Engineer: A phenylalanine near the end of the target's chain sits between the heavy and light chains of our antibody Fv. The target is the PTS EIIB type-1 domain of putative phosphotransferase enzyme IIB component UU178, from Ureaplasma parvum serovar 3.

Its sequence is: PFSLNDFYNCIGSKNNLVNVDATINTLKIELKEINALNNEKLKVLGAKGIMCNQTKISIIFGDFCLELKELIKKDLFS

The starting antibody is: VH: EVQLVQSGAEVKKPGASVKVSCKASGYTFTDYDIHWVRQAPGQGLEWIGGINPYNGKPVYRRKFQGRVTMTADTSTSTVYMELSSLRSEDTAVYYCARGMYIIAFNVWGQGTLVTVSS VL: DVQVTQSPSSLSASVGDRVTITCRSSQSSEDDFFKSYLSWYLHKPGKAPQLLIYEVSSRASGVPDRFSGSGSGTDFTLTISSLQPEDFATYYCMQFDSTSLTFGQGTKVEIK

In silico complex, binder last:
Amino acid sequence: PFSLNDFYNCIGSKNNLVNVDATINTLKIELKEINALNNEKLKVLGAKGIMCNQTKISIIFGDFCLELKELIKKDLFS
Amino acid sequence: EVQLVQSGAEVKKPGASVKVSCKASGYTFTDYDIHWVRQAPGQGLEWIGGINPYNGKPVYRRKFQGRVTMTADTSTSTVYMELSSLRSEDTAVYYCARGMYIIAFNVWGQGTLVTVSS
Amino acid sequence: DVQVTQSPSSLSASVGDRVTITCRSSQSSEDDFFKSYLSWYLHKPGKAPQLLIYEVSSRASGVPDRFSGSGSGTDFTLTISSLQPEDFATYYCMQFDSTSLTFGQGTKVEIK
């Protein structure tokens, strides 16, 4: 539903991503710098809820989160 | 094709410094960290430190704090590692490696032999 | 700093053998949110190290399926199900501990 670059812009940069995991409708990420997280941009991409605990963030999206996680991992090791 | 290409072998005397370069190509330089790992003869791999080229901030293993300096030059897509006050124990092959989320090193330079002998 | 110990330090094996290498860390990096940050590398003399496994059990691109990783907490295993001639090398695990990275001391796999 959106490009990986759109997602990376929501977290500041691709370099900011420390880890990613997912459930069916939730994306879980860890960031180097939490201050780069842009909640408003995430909402524009369709985030329905955003939960932060320090540098670990859960983003409730649509049912594509498992696929999004795999696309992100593939992109990072390309 | 993602590549890291390192500078050539160095021979140094104890007490000197060495500066090794690592030139990145085939990807957006500031998207990934660069780490340095060495292997002394007959020894295992040893992490020295890494640098985030997006903001220029390094992290060093405590053992090397005060003797190592890592810098990044975004205009040439090159990272440098300088090790000072060299000792014979610093004789090793030095590798740069591209690091990433989950802190795994998926692309490595070819290695640079640094020999420290009196 | 986290201490990371591999065992054995070396082993002799024949082509076709099943090889198991273990990696134990002094602290777990695992939490409720993410899996452990443990990876495995293959290193041959004169060549750069090669990533085999990341995130405990994920094979890197191009790595044959005879290589598998498992484990949790502080104990991790690399398994080579049927050793091939190109697999004679030294293997290292590496763990991330929030601010530093630590390699195991290595396991040398030699031809019998």

Analyst: All structures and binding effects here are computed predictions, not laboratory measurements. Numbering is sequential along each chain. Antibody residues are marked heavy or light, and unmarked ones, like that Phe77, are the target's.

Engineer: Imagine heavy Asp31Ala and Asn106Ile with light Phe33Gln and Phe34Leu. How does affinity compare?

Analyst: It is predicted to be far lower. In the parent sequence, the light phenylalanines cover the strands around Lys28, heavy Asp31 meets Lys14 and Asn15, and heavy Asn106 touches Phe77. The candidate has no reliable pose, so the cause is unresolved.

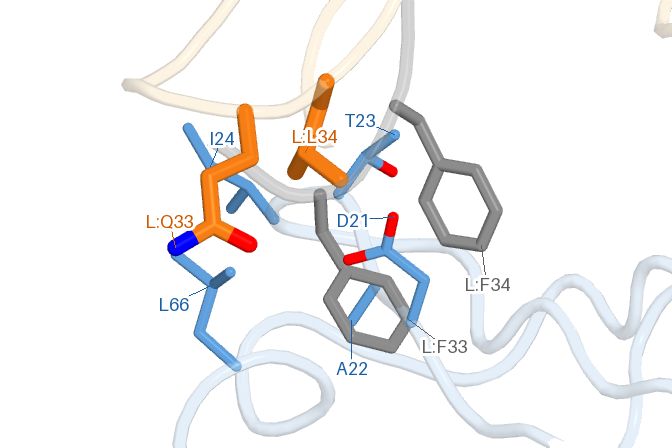
Light Phe34Leu and Phe33Gln near target Asp21, Thr23 and Leu66, parent overlaid, with old side chains gray, new ones orange and target residues blue. These views use one predicted model apiece and draw its polar contacts as dashes; the discussion ignores those that don't recur across predictions.

Engineer: Do heavy Tyr32His and Asn106Asp weaken or strengthen association?

Analyst: They weaken it greatly in the model, leaving the pose uncertain. Heavy Tyr32 normally packs against and hydrogen-bonds to Lys14 and Leu76. Shortening it may hurt, as may putting a charge beside Phe77.

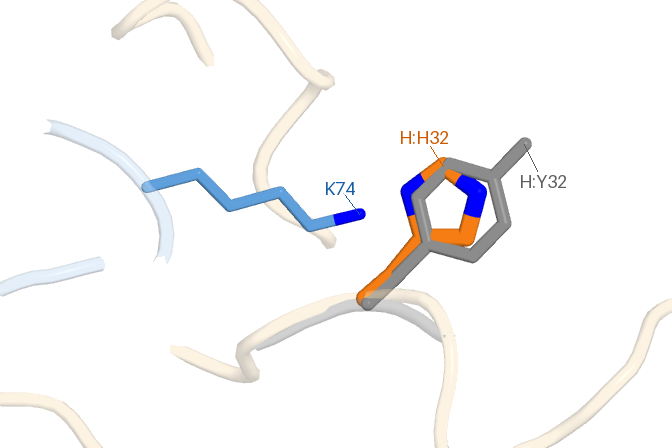
Heavy Tyr32His near target Lys74, parent overlaid.

Engineer: What are heavy Ile102Leu and Asn106Ser likely to do?

Analyst: Enhance predicted binding, so both enter the parent sequence. The contacts don't explain it: heavy 102 loses its backbone hydrogen bond with Val18, and heavy 106 leaves Phe77.

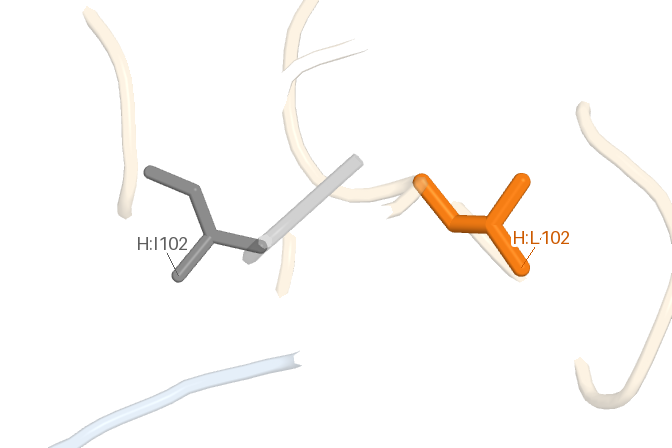
Heavy Ile102Leu, parent overlaid.

Engineer: Would light Tyr37Arg outcompete the parent sequence?

Analyst: Plausibly not; they are modelled as evenly matched, and the parent stays. Packing and a hydrogen bond with Asn19 give way to a salt bridge with Glu30, perhaps an even trade.

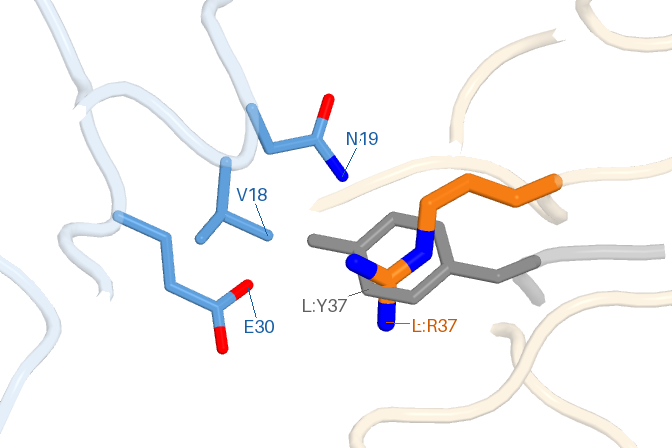
Light Tyr37Arg with target Val18, Asn19 and Glu30.

Engineer: Would heavy Asp31Gln lose grip?

Analyst: Yes, its predicted grip loosens sharply. In this parent, the aspartate forms a salt bridge with Lys14 and its backbone bonds to Asn15. Losing the charge may matter, but there is no dependable pose to confirm that.

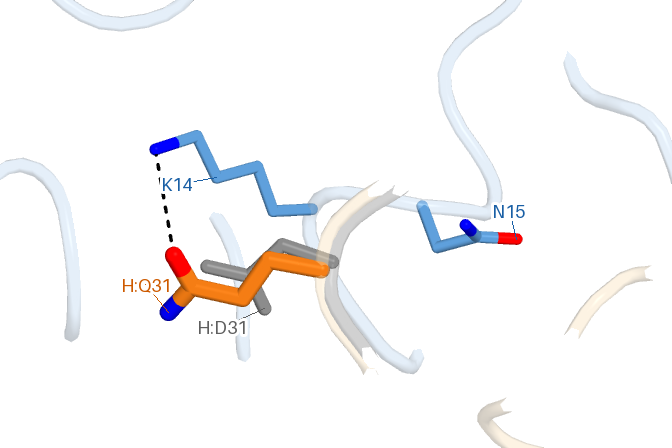
Heavy Asp31Gln with target Lys14 and Asn15.

Engineer: Do heavy Leu102Pro and Ser106Asn with light Ser29Leu and Tyr37Arg make a stronger or weaker candidate?

Analyst: Stronger, by prediction, and all four carry forward. Both heavy positions go from no steady contact to packing against Phe77, and the restored asparagine bonds to its backbone. Light Arg37 only grazes the target, and light Leu29 makes no lasting contact. Enclosing Phe77 may help, though no substitution is isolated.

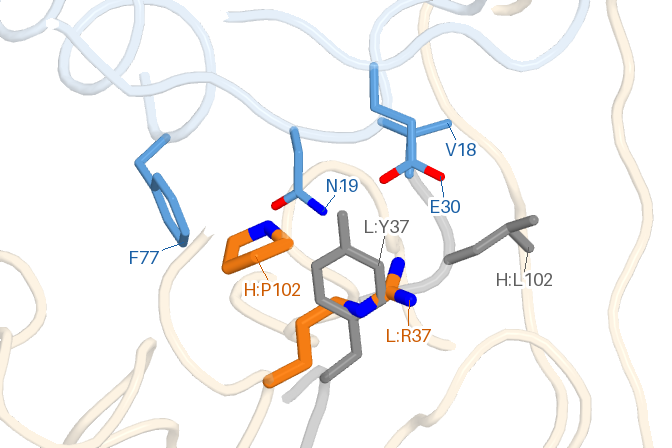
Light Tyr37Arg and heavy Leu102Pro with target Asn19, Glu30 and Phe77.

Engineer: How does affinity compare with heavy Asp31Gln, Tyr32Leu and Met100Lys?

Analyst: Computed affinity is lower. The glutamine bonds to Lys14 and Asn15, but the leucine loses the tyrosine's hydrogen bonds. The lysine lies against Leu76 and Phe77, where methionine touched Lys14, Asn15 and Leu76. The lost bonds or a charge on that greasy patch could be responsible.

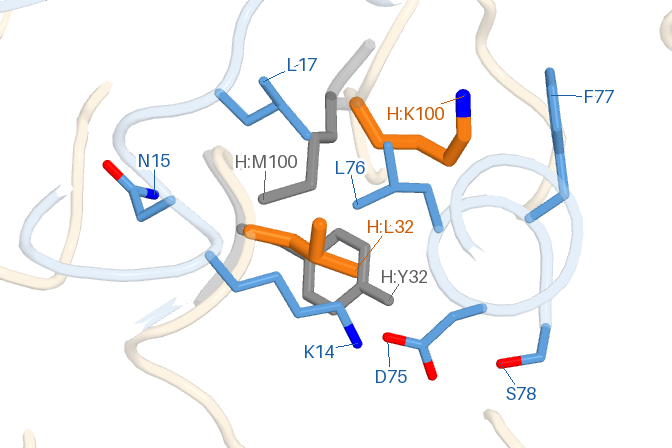
Heavy Tyr32Leu and Met100Lys with target Lys14, Asn15, Leu76 and Phe77.

Engineer: Does light Ala60Leu weaken or strengthen association?

Analyst: It strengthens the modelled association and is kept. Alanine has no steady contact, whereas leucine reaches Phe77, although light Leu51 loses touch with that ring. The longer hydrophobic side chain probably covers it better.

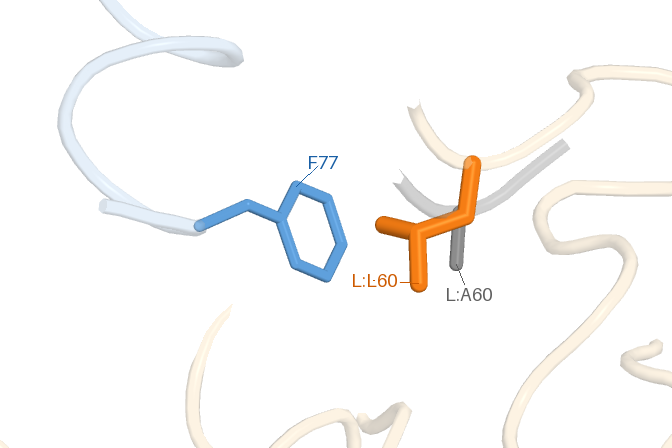
Light Ala60Leu with target Phe77.

Engineer: What are heavy Asp31Gln and light Phe34Gln likely to do?

Analyst: Diminish predicted binding. Heavy Gln31 still touches Lys14, but light Gln34 gives up the ring's broad packing across Asn19 to Asp21, Lys28 to Glu30, and Lys56. Light Asp31 also loses its salt bridge to Lys56. Uncovering those strands is a plausible cause.

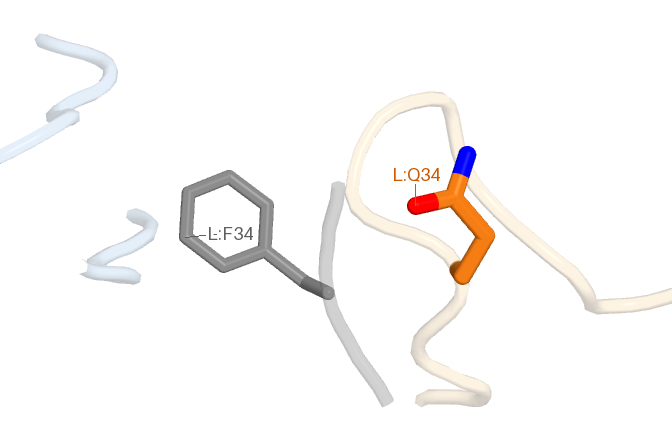
Light Phe34Gln, parent overlaid.

Engineer: Would heavy Met100Val outcompete the parent sequence?

Analyst: Yes, it is expected to, and it becomes the parent. Methionine here rests against polar Asn15, while valine meets Leu76 and Phe77, which seem better partners for a compact hydrophobic side chain.

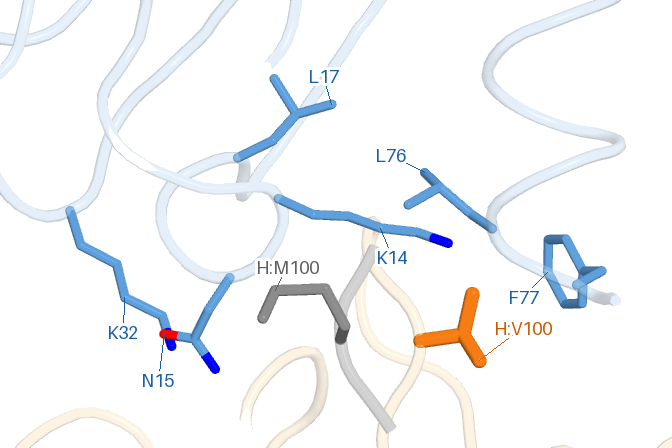
Heavy Met100Val with target Asn15, Leu76 and Phe77.

Engineer: Would heavy Asp31Asn and Tyr101Lys with light Phe34Trp lose grip?

Analyst: Yes, the computed grip loosens greatly. The asparagine still touches Lys14, and the tryptophan keeps most strand contacts. Heavy Lys101 retains Val18 but approaches Lys32, so repulsion may contribute. Light Lys35 also loses a salt bridge with Asp21.

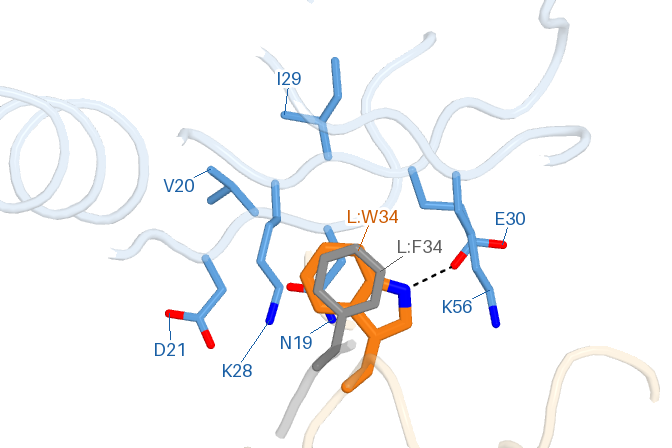
Light Phe34Trp with target Asn19, Asp21, Lys28 and Glu30.

Engineer: Is a candidate with heavy Tyr32Met, Asn52Asp and Arg98Leu plus light Lys35Arg stronger or weaker?

Analyst: Far weaker, by prediction, with no trustworthy pose. The original heavy residues hydrogen-bond to Lys14, Asn15 and the backbone of Asp75, Leu76 and Ser78, while light Lys35 pairs with Asp21. Disturbing any of these could matter.

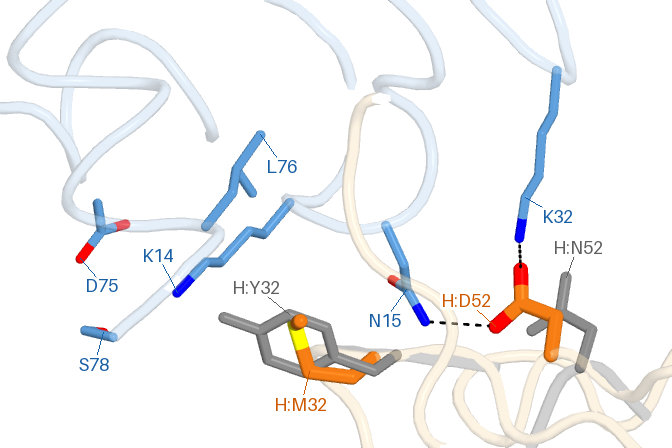
Heavy Tyr32Met and Asn52Asp with target Lys14, Asn15 and Leu76.

Engineer: Imagine heavy Asp31Asn and Tyr101Arg with light Arg37Glu. How does affinity compare?

Analyst: It is predicted to be lower. The asparagine keeps Lys14, but heavy Arg101 brings positive charge near Lys32, and light Glu37 forfeits the salt bridge to Glu30. Either charge change may be unsuitable.

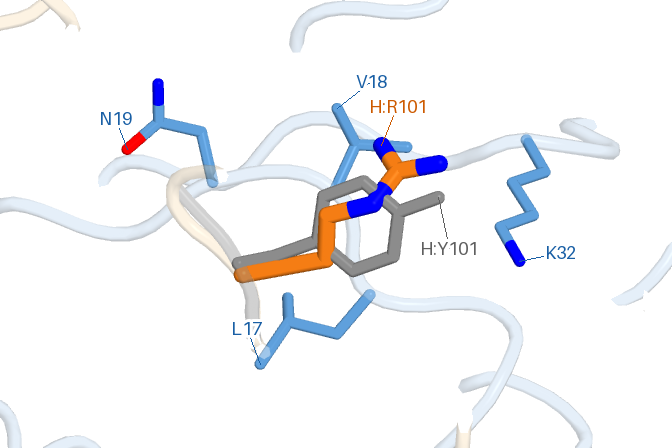
Heavy Tyr101Arg with target Leu17, Val18 and Lys32.

Engineer: Do heavy Pro102Leu and Phe105Leu with light Leu60Ala weaken or strengthen association?

Analyst: Neither, in the model, so the parent stays. Heavy Leu102, which has the backbone NH that proline lacks, bonds with Val18, while light Ala60 loses Phe77. These effects may cancel. Heavy 105 has no steady contact either way.

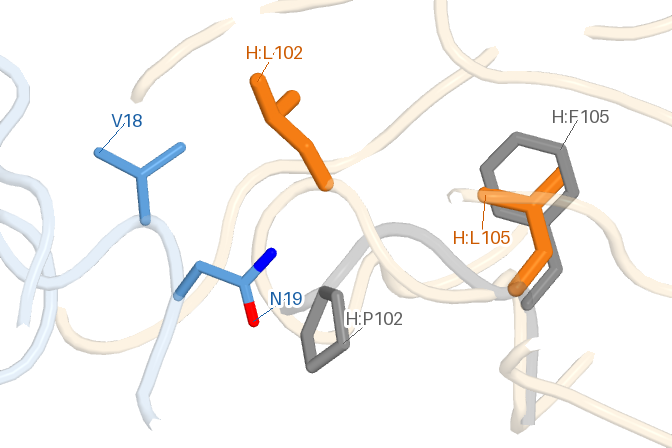
Heavy Pro102Leu and Phe105Leu with target Val18 and Asn19.

Engineer: What are heavy Tyr32His, Lys57Leu and Asn106Asp likely to do?

Analyst: Diminish predicted binding severely, with no reliable pose. Heavy Lys57 has no steady partner, whereas the other two positions normally hold the backbone from Asp75 to Phe77. This echoes the earlier result for that pair without separating them.

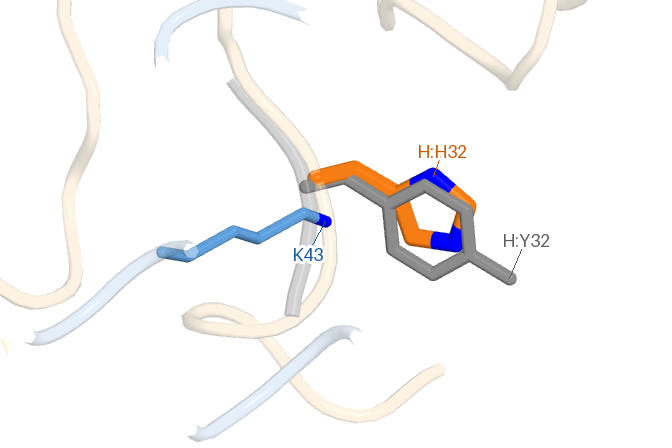
Heavy Tyr32His near target Lys43, parent overlaid.

Engineer: Would heavy Arg98Asn outcompete the parent sequence?

Analyst: No, it is expected to lose badly. Arginine hydrogen-bonds to the Ser78 backbone, which the shorter, neutral asparagine apparently cannot reach. Heavy Asn106 also loses its bond to Phe77, suggesting that the arginine steadies neighboring contacts.

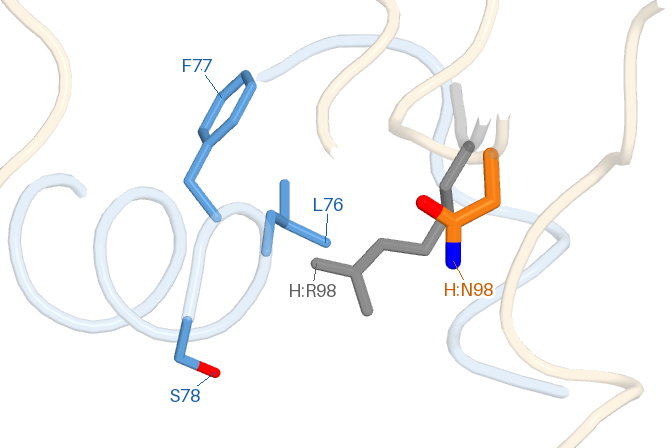
Heavy Arg98Asn with target Leu76, Phe77 and Ser78.

Engineer: Would heavy Tyr101Met and Pro102Gln with light Arg37His lose grip?

Analyst: No, the modelled grip tightens, and all three are kept. Where tyrosine touched only Val18, flexible methionine packs along Leu17 to Val20 and against Leu76. The glutamine gains a backbone bond with Val18, and the histidine trades the Glu30 salt bridge for a hydrogen bond to Asn19. Together they may fit this strand better, although heavy Tyr32 lets go of Lys14 and Asp75.

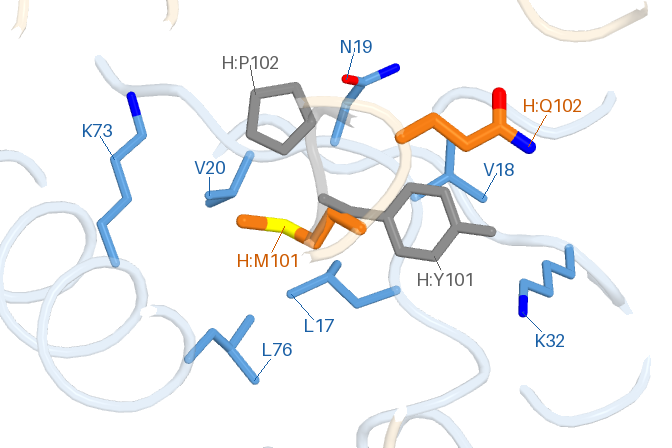
Heavy Tyr101Met and Pro102Gln with target Leu17, Val18, Asn19, Val20 and Leu76.

Engineer: Do heavy Met101Gly and Ile103Leu with light Leu60Tyr make a stronger or weaker candidate?

Analyst: Neither; it is computed as equivalent and isn't adopted. Glycine sheds the methionine's packing, while heavy Leu103 keeps Phe77. Light Tyr60 meets that ring more fully and heavy Tyr32 regains its lost contacts, which may compensate.

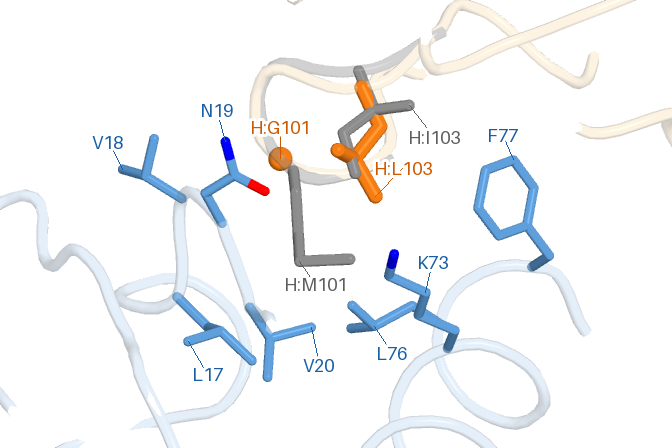
Heavy Met101Gly and Ile103Leu with target Leu17, Val18 and Phe77.

Engineer: How does affinity compare with heavy Arg98Thr alone?

Analyst: It is predicted to be far lower. The pose is uncertain, but threonine, like asparagine, presumably lacks the length and charge to hold the Ser78 backbone.

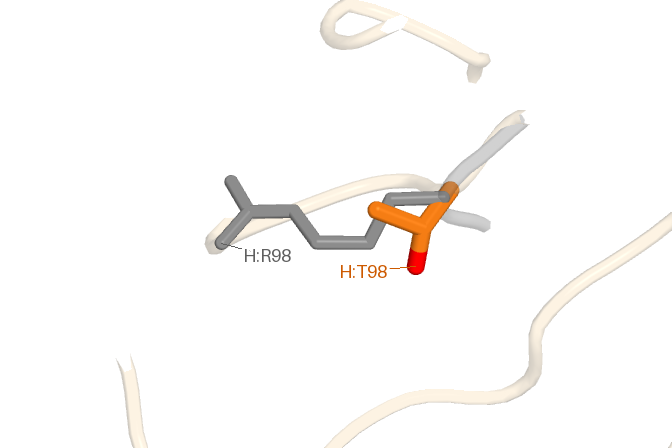
Heavy Arg98Thr, parent overlaid.

Engineer: Which design comes out best overall?

Analyst: The one carrying heavy Met100Val, Tyr101Met and Ile102Gln with light Ser29Leu, Tyr37His and Ala60Leu. It is predicted to bind far better than the start, with a confidently modelled interface.

Its sequence is: VH: EVQLVQSGAEVKKPGASVKVSCKASGYTFTDYDIHWVRQAPGQGLEWIGGINPYNGKPVYRRKFQGRVTMTADTSTSTVYMELSSLRSEDTAVYYCARGVMQIAFNVWGQGTLVTVSS VL: DVQVTQSPSSLSASVGDRVTITCRSSQSLEDDFFKSHLSWYLHKPGKAPQLLIYEVSSRLSGVPDRFSGSGSGTDFTLTISSLQPEDFATYYCMQFDSTSLTFGQGTKVEIK

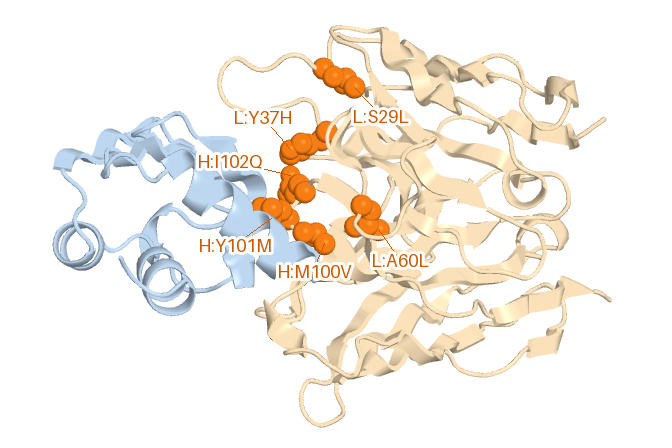
The final complex, with the target pale blue, the antibody pale orange and side chains that differ from the start as orange spheres.

Engineer: What does this target want from a binder?

Analyst: The predictions favor hydrophobic cover for Leu76 and Phe77, most clearly valine at heavy 100 and leucine at light 60, and an arginine at heavy 98 to reach the Ser78 backbone. They also favor keeping heavy Asp31 beside Lys14. Single substitutions support each of these.

With less certainty, grouped substitutions favor heavy Tyr32 and Asn106 as hydrogen-bond partners for the end of the target's last helix, and light Phe33 and Phe34 as aromatic cover for its strands. Around Val18 and Asn19, they favor heavy Met101 and Gln102 together with light His37.

The changes to avoid, in these models, are shortening heavy Arg98 and, more tentatively, placing positive charge at heavy 101 near Lys32, putting charged side chains against the Phe77 ring, or swapping light Phe34 for a polar residue.